Our target was a DUF4280 domain-containing protein from Clostridium, possibly just one domain of the full protein, and our binder was a nanobody of 119 residues.

The target sequence: MAKIYVVRGAKIRCSLGSMDSRIMIPVSHGVYAAEKPVLNINDYKEGQNITHFGICKKTGEPCSPKITGPWDGGQENDFIENVPALRDNCTTNCSCGGEISIVHHDQTPG

The starting nanobody: EVQLVESGGGLVQPGGSLRLSCAASGFTVSSYYMSWVRQAPGKGLEWVSYITWIEGFTNYADSVKGRFTISRDNSKNTLYLQMNSLRAEDTASYYCARFPNYGSPSIVWGQGTLVTVSS

The two are predicted to dock like this:
């Protein structure tokens, strides 16, 4: 079973969003996969890691997500700064009711 | 003062091309998540494309993928949208938008530039 770690630039999706976003990390934790910074489950901060998902389907207005907490899941055996590494199966939630998830199939550069 | 000024819109035939520009002032475009958003007459907003500040990752709405290209020129502090193979359904006002980053909580919008695709 392959472990799919989430790196900077991975596509993320909100169930209420109109466009997938990219998860970001301005300052690396110091762990890399294919020269890209690997994220952990604490990388859920608005305006730093997670910004917007286009137009919110619930309100019809531009998305301004408020994230309810750390990503659920994570790689139990791989810790980054004392918490699990972020995996492709992790989810979190927006306070508006949307579920935020990792999109697997577009992880290659380009 | 933070401003975004779009230009390059106009009338174009189906199958044609246009390049939209968004000149930014009061901030550096390469430090922000930058987007193009459009609104067709009588319709809601549609997110067209974005480019991220680190590494310049891009994404596109399915309706424009393969035809539109977002880019930026950091030396001119300008965001671009190259629009090829234009269709009637691309007719809209196109807006440049700066998305929030850490410490900047609100979206900054330009005033828009009209693109009309018509025979």
């Amino acid at each position: 079973m392959a472990k799919i770690y989430v790196v900077r630039g991975a596509k993320i999706r909100c169930s209420l969003g109109s466009m997938d976003s990219r998860i970001m990390i301005p300052v690396s934790h110091g762990v890399y996969a294919a020269e890209k910074p690997v994220l952990n489950i604490n990388d859920y901060k608005e305006g730093q890691n997670i910004t917007h998902f286009g137009i919110c389907k619930k309100t019809g207005e531009p998305c301004s997500p408020k994230i309810t907490g750390p990503w659920d899941g994570g790689q139990e055996n791989d810790f980054i700064e004392n918490v699990p590494a972020l995996r492709d199966n992790c989810t979190t939630n927006c306070s508006c009711g949307g579920e935020i998830s990792i999109v697997h199939h577009d992880q290659t550069p380009g | 003062e933070v401003q975004l000024v779009e230009s390059g819109g106009g009338l174009v035939q189906p199958g044609g091309s246009l390049r939209l520009s968004c000149a930014a002032s009061g901030f550096t475009v390469s430090s922000y998540y930058m987007s193009w958003v459009r609104q067709a007459p009588g319709k809601g907003l549609e997110w067209v494309s974005y480019i991220t500040w680190i590494e310049g990752f891009t994404n596109y709405a399915d309706s424009v993928k393969g035809r539109f290209t977002i880019s930026r020129d950091n030396s001119k502090n300008t965001l671009y949208l190259q629009m090829n193979s234009l269709r009637a359904e691309d007719t809209a006002s196109y807006y440049c938008a700066r998305f929030p980053n850490y410490g900047s909580p609100s979206i900054v919008w330009g005033q828009g530039t009209l693109v009309t695709v018509s025979s």

Residues are numbered sequentially along each chain, not by an antibody scheme. Every structure and binding call here was computed, and none was checked by experiment.

The site lay mostly in loops. It included the target's stretch from M19 to P26, with R22 on a strand in the middle, along with R8 and G9, and a patch formed by T51, H52, G54, I55 and P62. At the start, the binder's CDR2 lay along that stretch, Y33 of CDR1 reached into it, and framework residues L45, W47 and W109 joined CDR3 in covering the patch. Each mutant was built on the running best and compared with it.

The first mutant, Y50N with I54M and Y102H, was evaluated for binding, and the predicted call was unfavorable. The binder's Y50 had spread across target residues M19 to R22. Asparagine kept the hydrogen bond to the D20 backbone but packed only against M19. Methionine at 54 held the target's M24 and let go of R8 and P26, while histidine at 102 made no lasting contact. Reduced coverage was a plausible cause, though the three substitutions could not be separated.

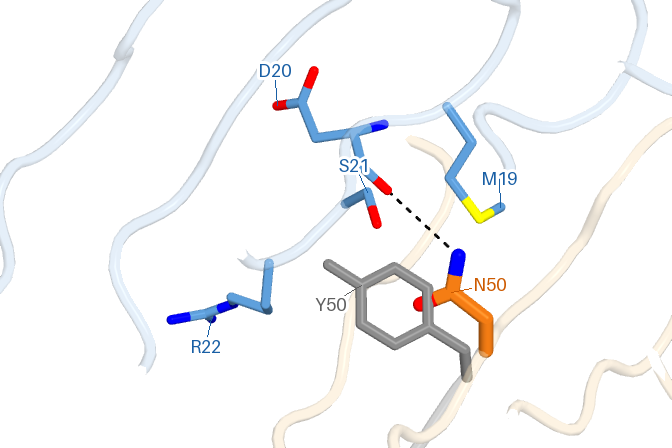
Y50N beside target M19, D20, S21 and R22, with the old side chain gray, the new one orange and the target's residues blue. In every panel, a dashed line is a polar contact in that particular model; the text follows the consensus of the predictions, so the two can differ.

The computed binding call for F57L, N59Q and Y102V was no change. Leucine at 57 kept the target's G9 and R22 but lost R8 and M24. Glutamine at 59 traded a hydrogen bond to the target's D20 backbone for packing on M19, and valine at 102 settled against its Q48. The gains and losses may have offset one another, and the starting design remained the running best.

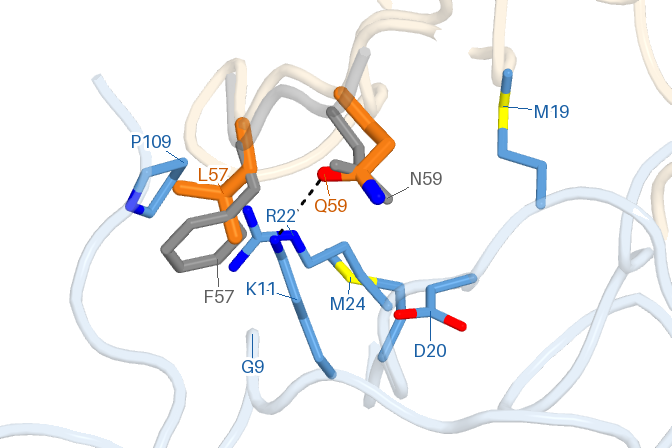
F57L and N59Q with target G9, K11, M19, D20, R22, M24 and P109.

If tested, F57V with F99Y was expected to come out far behind the running best. No reliable binding pose emerged, so only the old contacts offered clues. Valine may have been too short to reach the target's G9 and R22 as phenylalanine and leucine had. Tyrosine also added a hydroxyl to the ring that had rested on the target's H52.

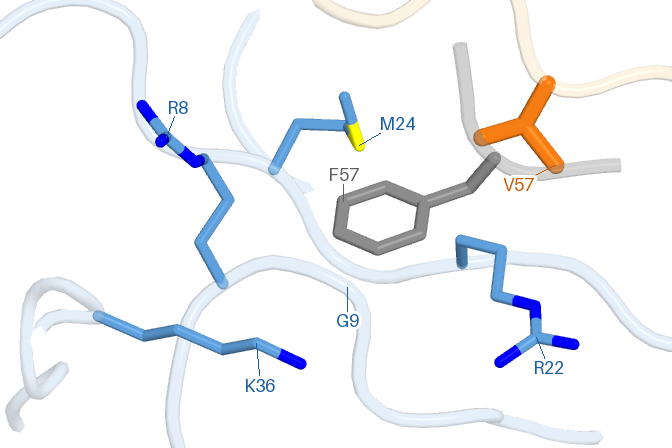
F57V with target R8, G9, R22, M24 and K36.

Were the binder to take on T52S and I107A, the predicted result would be a large loss of binding. The complex could not be modelled with confidence. The binder's T52 had touched target R22 and M24, and its I107 had touched P62. Both substitutions removed carbon from a packing contact, and either could have mattered.

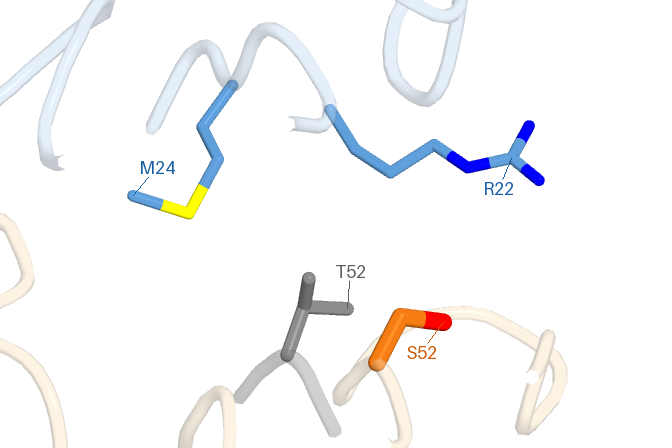
T52S with target R22 and M24.

For I54T, F99K and I107R, the prediction was strongly unfavorable, again without a trustworthy pose. All three replaced hydrophobic side chains that had lain against the target. Lysine and arginine brought charge to positions facing its H52 and P62, where shedding water without finding an acidic partner would probably be costly.

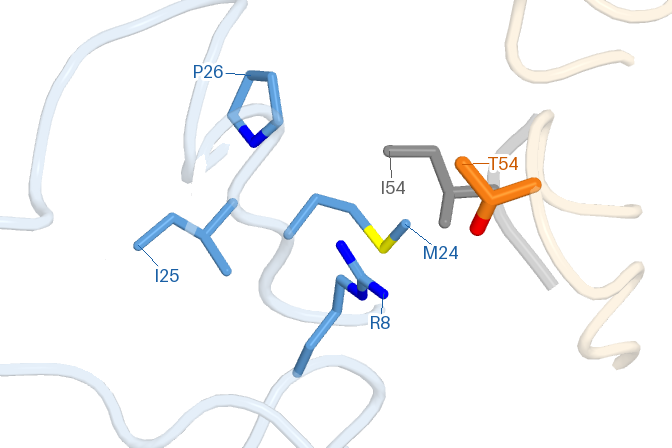
I54T laid onto the earlier design's pose, with target R8, M24, I25 and P26.

The modelled call for Y50Q with N101S was a large loss, with no dependable placement on the target. The binder's N101 had only grazed target G47, whereas Y50 had covered M19 to R22. Suspicion therefore fell on the missing ring, since a flexible amide offers much less flat surface for packing.

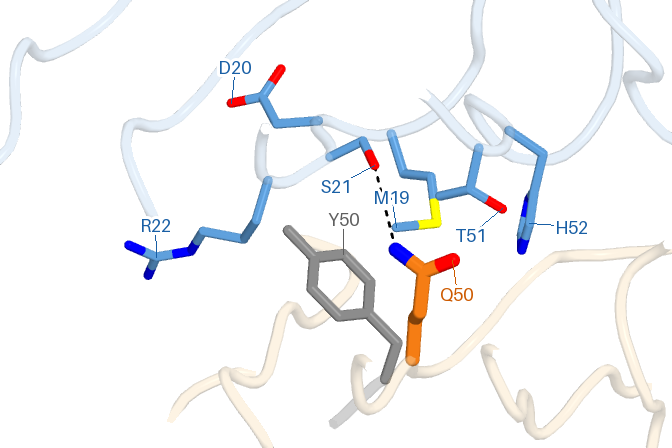
Y50Q with target M19, D20, S21, R22, T51 and H52.

S35Q with W53M was predicted to finish well behind the running best, and its pose was uncertain. Glutamine needed more room than the serine that had just brushed the target's H52. Methionine removed the indole that had lain on the target's P26, and aromatic rings often suit proline. Crowding and lost packing were both possible explanations.

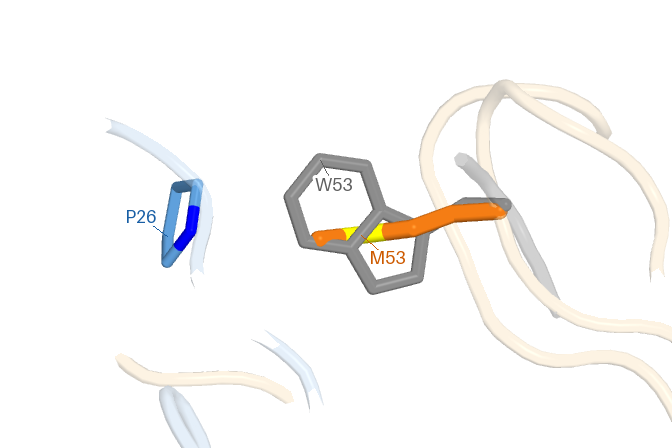
W53M laid onto the earlier design's pose, with target P26.

Adopting T52S and S104N was expected to weaken binding sharply, and no convincing complex formed in the model. The binder's S104 had made no regular contact with the target. With T52S now present in two steep losses, the threonine methyl group near target R22 and M24 looked important, although it had not been removed on its own.

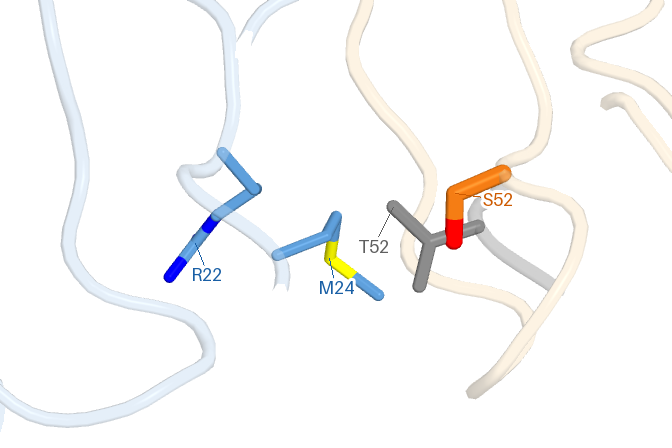
T52S with target R22 and M24.

When F99T with S104N was evaluated, the predicted call was favorable. Threonine still packed on the target's H52, so that contact did not need an aromatic ring. Position 104 stayed clear of the target before and after. The contacts did not explain the gain or show which substitution produced it. Both were carried forward in the new running best.

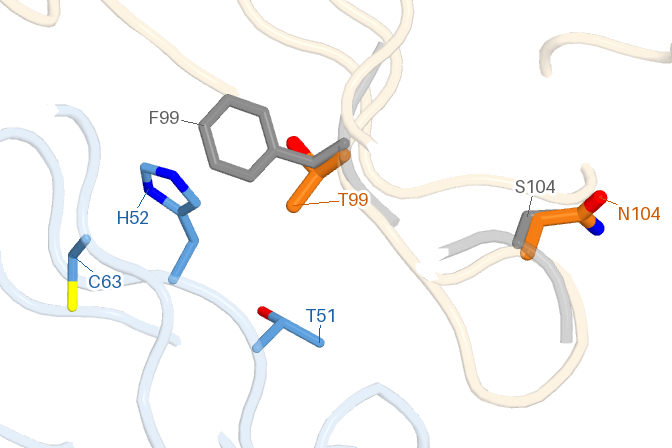
F99T and S104N with target T51, H52 and C63.

The computed call for T52F with Y102V was a large loss. Phenylalanine still touched target R22 and M24, but the backbone hydrogen bond from the binder's T58 to R22 disappeared, suggesting that the bulky ring had displaced CDR2. Valine at 102 kept the target's Q48 but lost a backbone hydrogen bond to G47 that Y102 made in this running best.

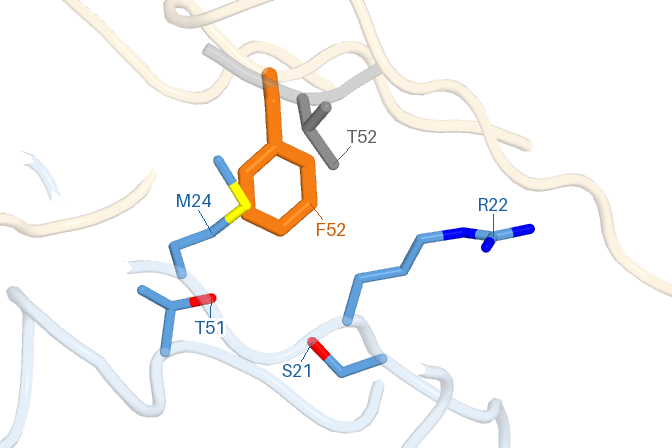
T52F with target S21, R22, M24 and T51.

Y33T with N59W was expected to fall far behind the running best. The binder's Y33 had hydrogen-bonded to target S21 and the R22 backbone and packed on T51, while threonine, apparently too short, reached none of them. Tryptophan at 59 touched the target's M19 but gave up the bond to its D20 backbone. The binder's T58 also lost its hold on R22.

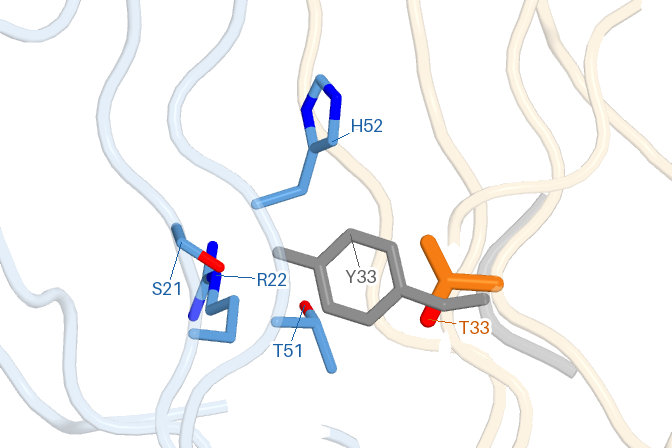
Y33T with target S21, R22, T51 and H52.

Taking on Y50G, F57G and N101L was predicted to cost a great deal of binding, and no pose could be trusted. The glycines erased two rings that had both touched the target's R22, probably leaving gaps and a more flexible CDR2. What leucine did near the target's G47 could not be told.

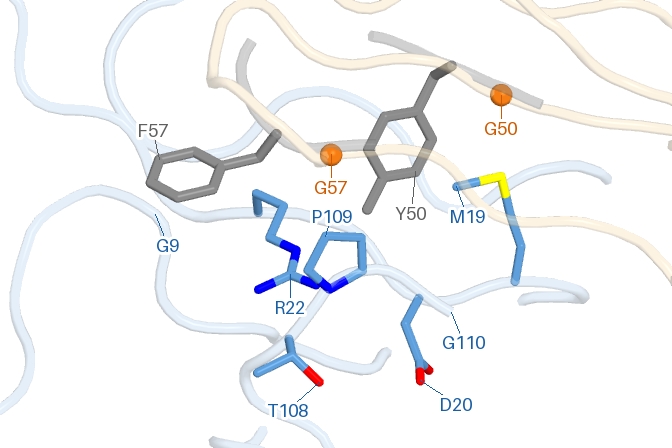
F57G and Y50G with target G9, M19, D20, R22, T108, P109 and G110.

The prediction for T52L, N59R and Y102H was heavily unfavorable, with the binding geometry unresolved. Leucine enlarged a position that seemed to have little room to spare. Arginine replaced the amide bonded to the target's D20 backbone and added positive charge near its K11 and R22. Histidine replaced the ring lying on its Q48. Any of these could have contributed.

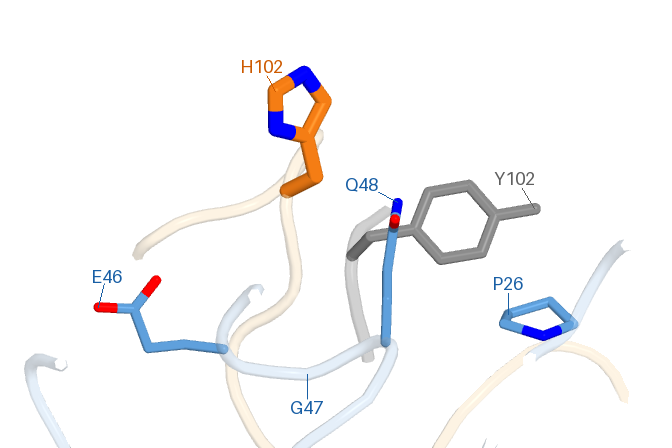
Y102H with target P26, E46, G47 and Q48.

For F57I with Y102L, the modelled call was a loss. Isoleucine kept target G9 and R22 but no longer reached P109, which F57 touched in this running best. Leucine kept the target's Q48 without the backbone bond to G47, and the bond between the binder's T58 and target R22 vanished too. Similar greasy side chains seemed to preserve packing without preserving backbone alignment.

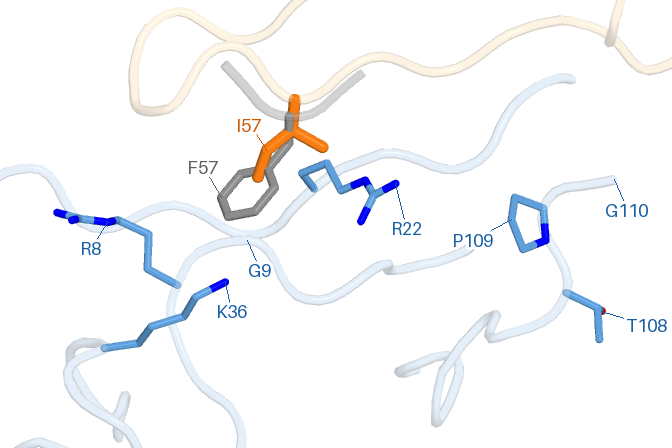
F57I with target R8, G9, R22, K36, T108, P109 and G110.

If tested, S31N with Y33W and T58D was expected to come out ahead of the running best. Tryptophan exchanged tyrosine's hydrogen bonds for packing across target R22, M24 and H52. Aspartate at 58 retained the backbone bond to R22, and its charge may have suited that arginine. Position 31 stayed off the target. The broader ring was a plausible, unproven source of the gain, which came even though the binder's T52 left R22 and its E55 lost a salt bridge to target R8. All three substitutions were kept.

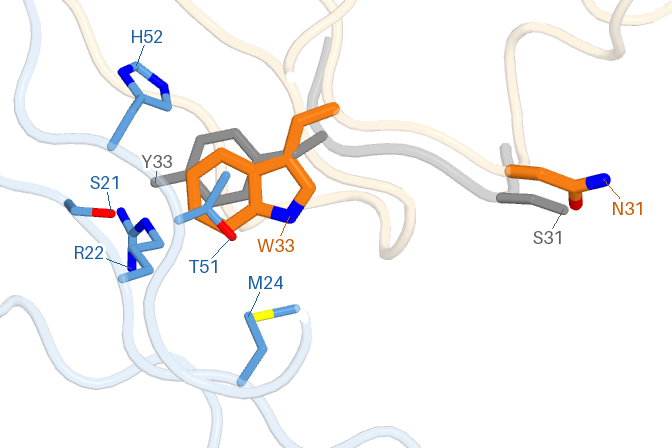
Y33W and S31N with target S21, R22, M24, T51 and H52.

Were this binder to adopt W53I and N59W, the predicted result would be a severe loss, with no credible pose. Isoleucine removed the broad ring then resting on the target's M24. Tryptophan at 59 replaced a small hydrogen-bonding partner of its D20 backbone with far more bulk. Both changes echoed earlier losses at these positions.

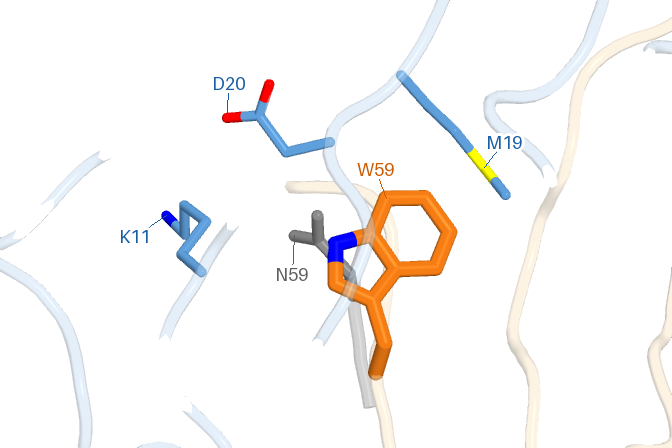
N59W with target K11, M19 and D20.

I54G with T99V was evaluated next, and the computed call was favorable. Valine, which has a methyl where threonine has a hydroxyl, packed on target T51 as well as H52. Glycine gave up contact with the target's R8 and M24, yet its neighbors gained: the binder's T52 returned to R22, W53 reached I25, and E55 recovered its salt bridge with R8. Glycine may have let the loop settle, though the credit could not be divided. This pair joined the running best.

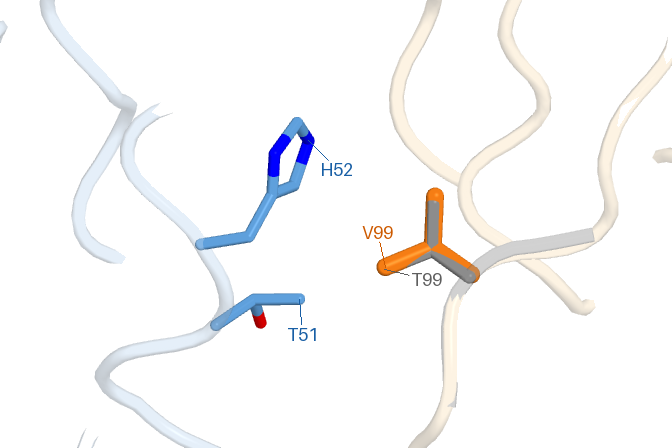
T99V with target T51 and H52.

The predicted call for Y50Q, W53K and F57V was a large loss, and the binder could not be placed reliably. Three CDR2 rings went at once, which together had covered the target's R8, G9 and most of M19 to P26. Lysine also put a charge where tryptophan had met the nonpolar M24, I25 and P26, probably a poor match.

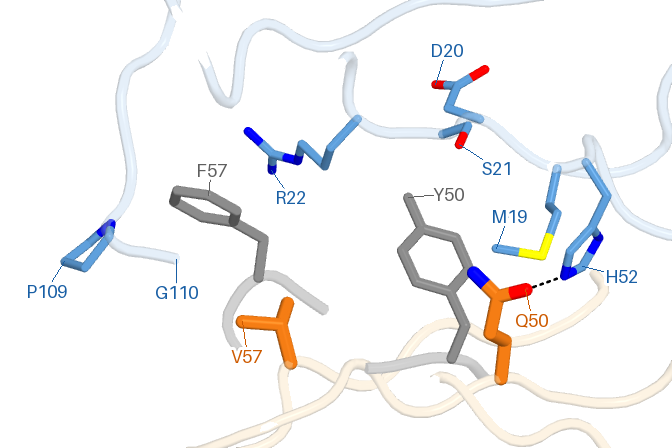
Y50Q and F57V with target M19, D20, S21, R22, H52, P109 and G110.

W33E with W53V and N59L was expected to trail the running best by a wide margin, and it yielded no believable pose. Glutamate might have paired with the target's R22, but could hardly replace an indole spanning R22, M24, T51 and H52. Valine shrank the other tryptophan, and leucine's side chain could not hydrogen-bond to the target's D20 backbone.

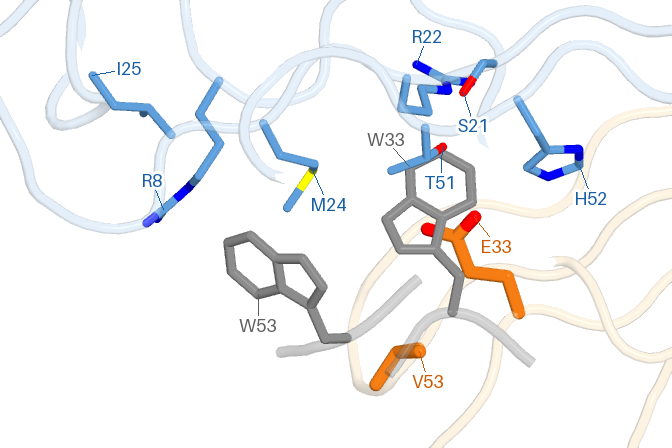
W33E and W53V with target R8, S21, R22, M24, I25, T51 and H52.

The best design overall was thus the one reached with I54G and T99V. Relative to the start it carried S31N, Y33W, I54G, T58D, F99V and S104N. Its predicted binding was far better, although its modelled interface was only moderately confident.

Its sequence: EVQLVESGGGLVQPGGSLRLSCAASGFTVSNYWMSWVRQAPGKGLEWVSYITWGEGFDNYADSVKGRFTISRDNSKNTLYLQMNSLRAEDTASYYCARVPNYGNPSIVWGQGTLVTVSS

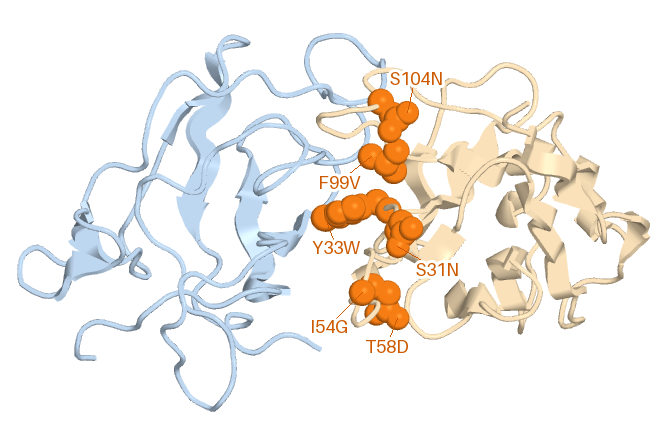
The whole final complex, with the target pale blue, the binder pale orange and side chains that differ from the start as orange spheres.

So what did this target want? Since substitutions always came in groups, the lessons are inferences. The predictions favored broad aromatic side chains around the target's M19 to P26 stretch, supplied by the binder's W33, Y50, W53 and F57, with leucine at 57 tolerated in one combination. Between those rings they favored threonine at 52, where smaller and larger replacements both accompanied losses, and they accepted glycine at 54.

The favored polar anchors were the binder's N59 bonded to the target's D20 backbone, the backbone of position 58 bonded to R22, and E55 paired with R8. On the neighboring patch, the predictions favored a compact side chain at binder position 99, valine in the best design, against target T51 and H52. They also kept a hydrophobic cover of binder L45, W47, I107 and W109 over target P62, and Y102 against target Q48.

What they disfavored was stripping away the CDR1 and CDR2 rings, adding much bulk at 52 or 59, and putting charge into the packing positions 33, 53, 99 and 107.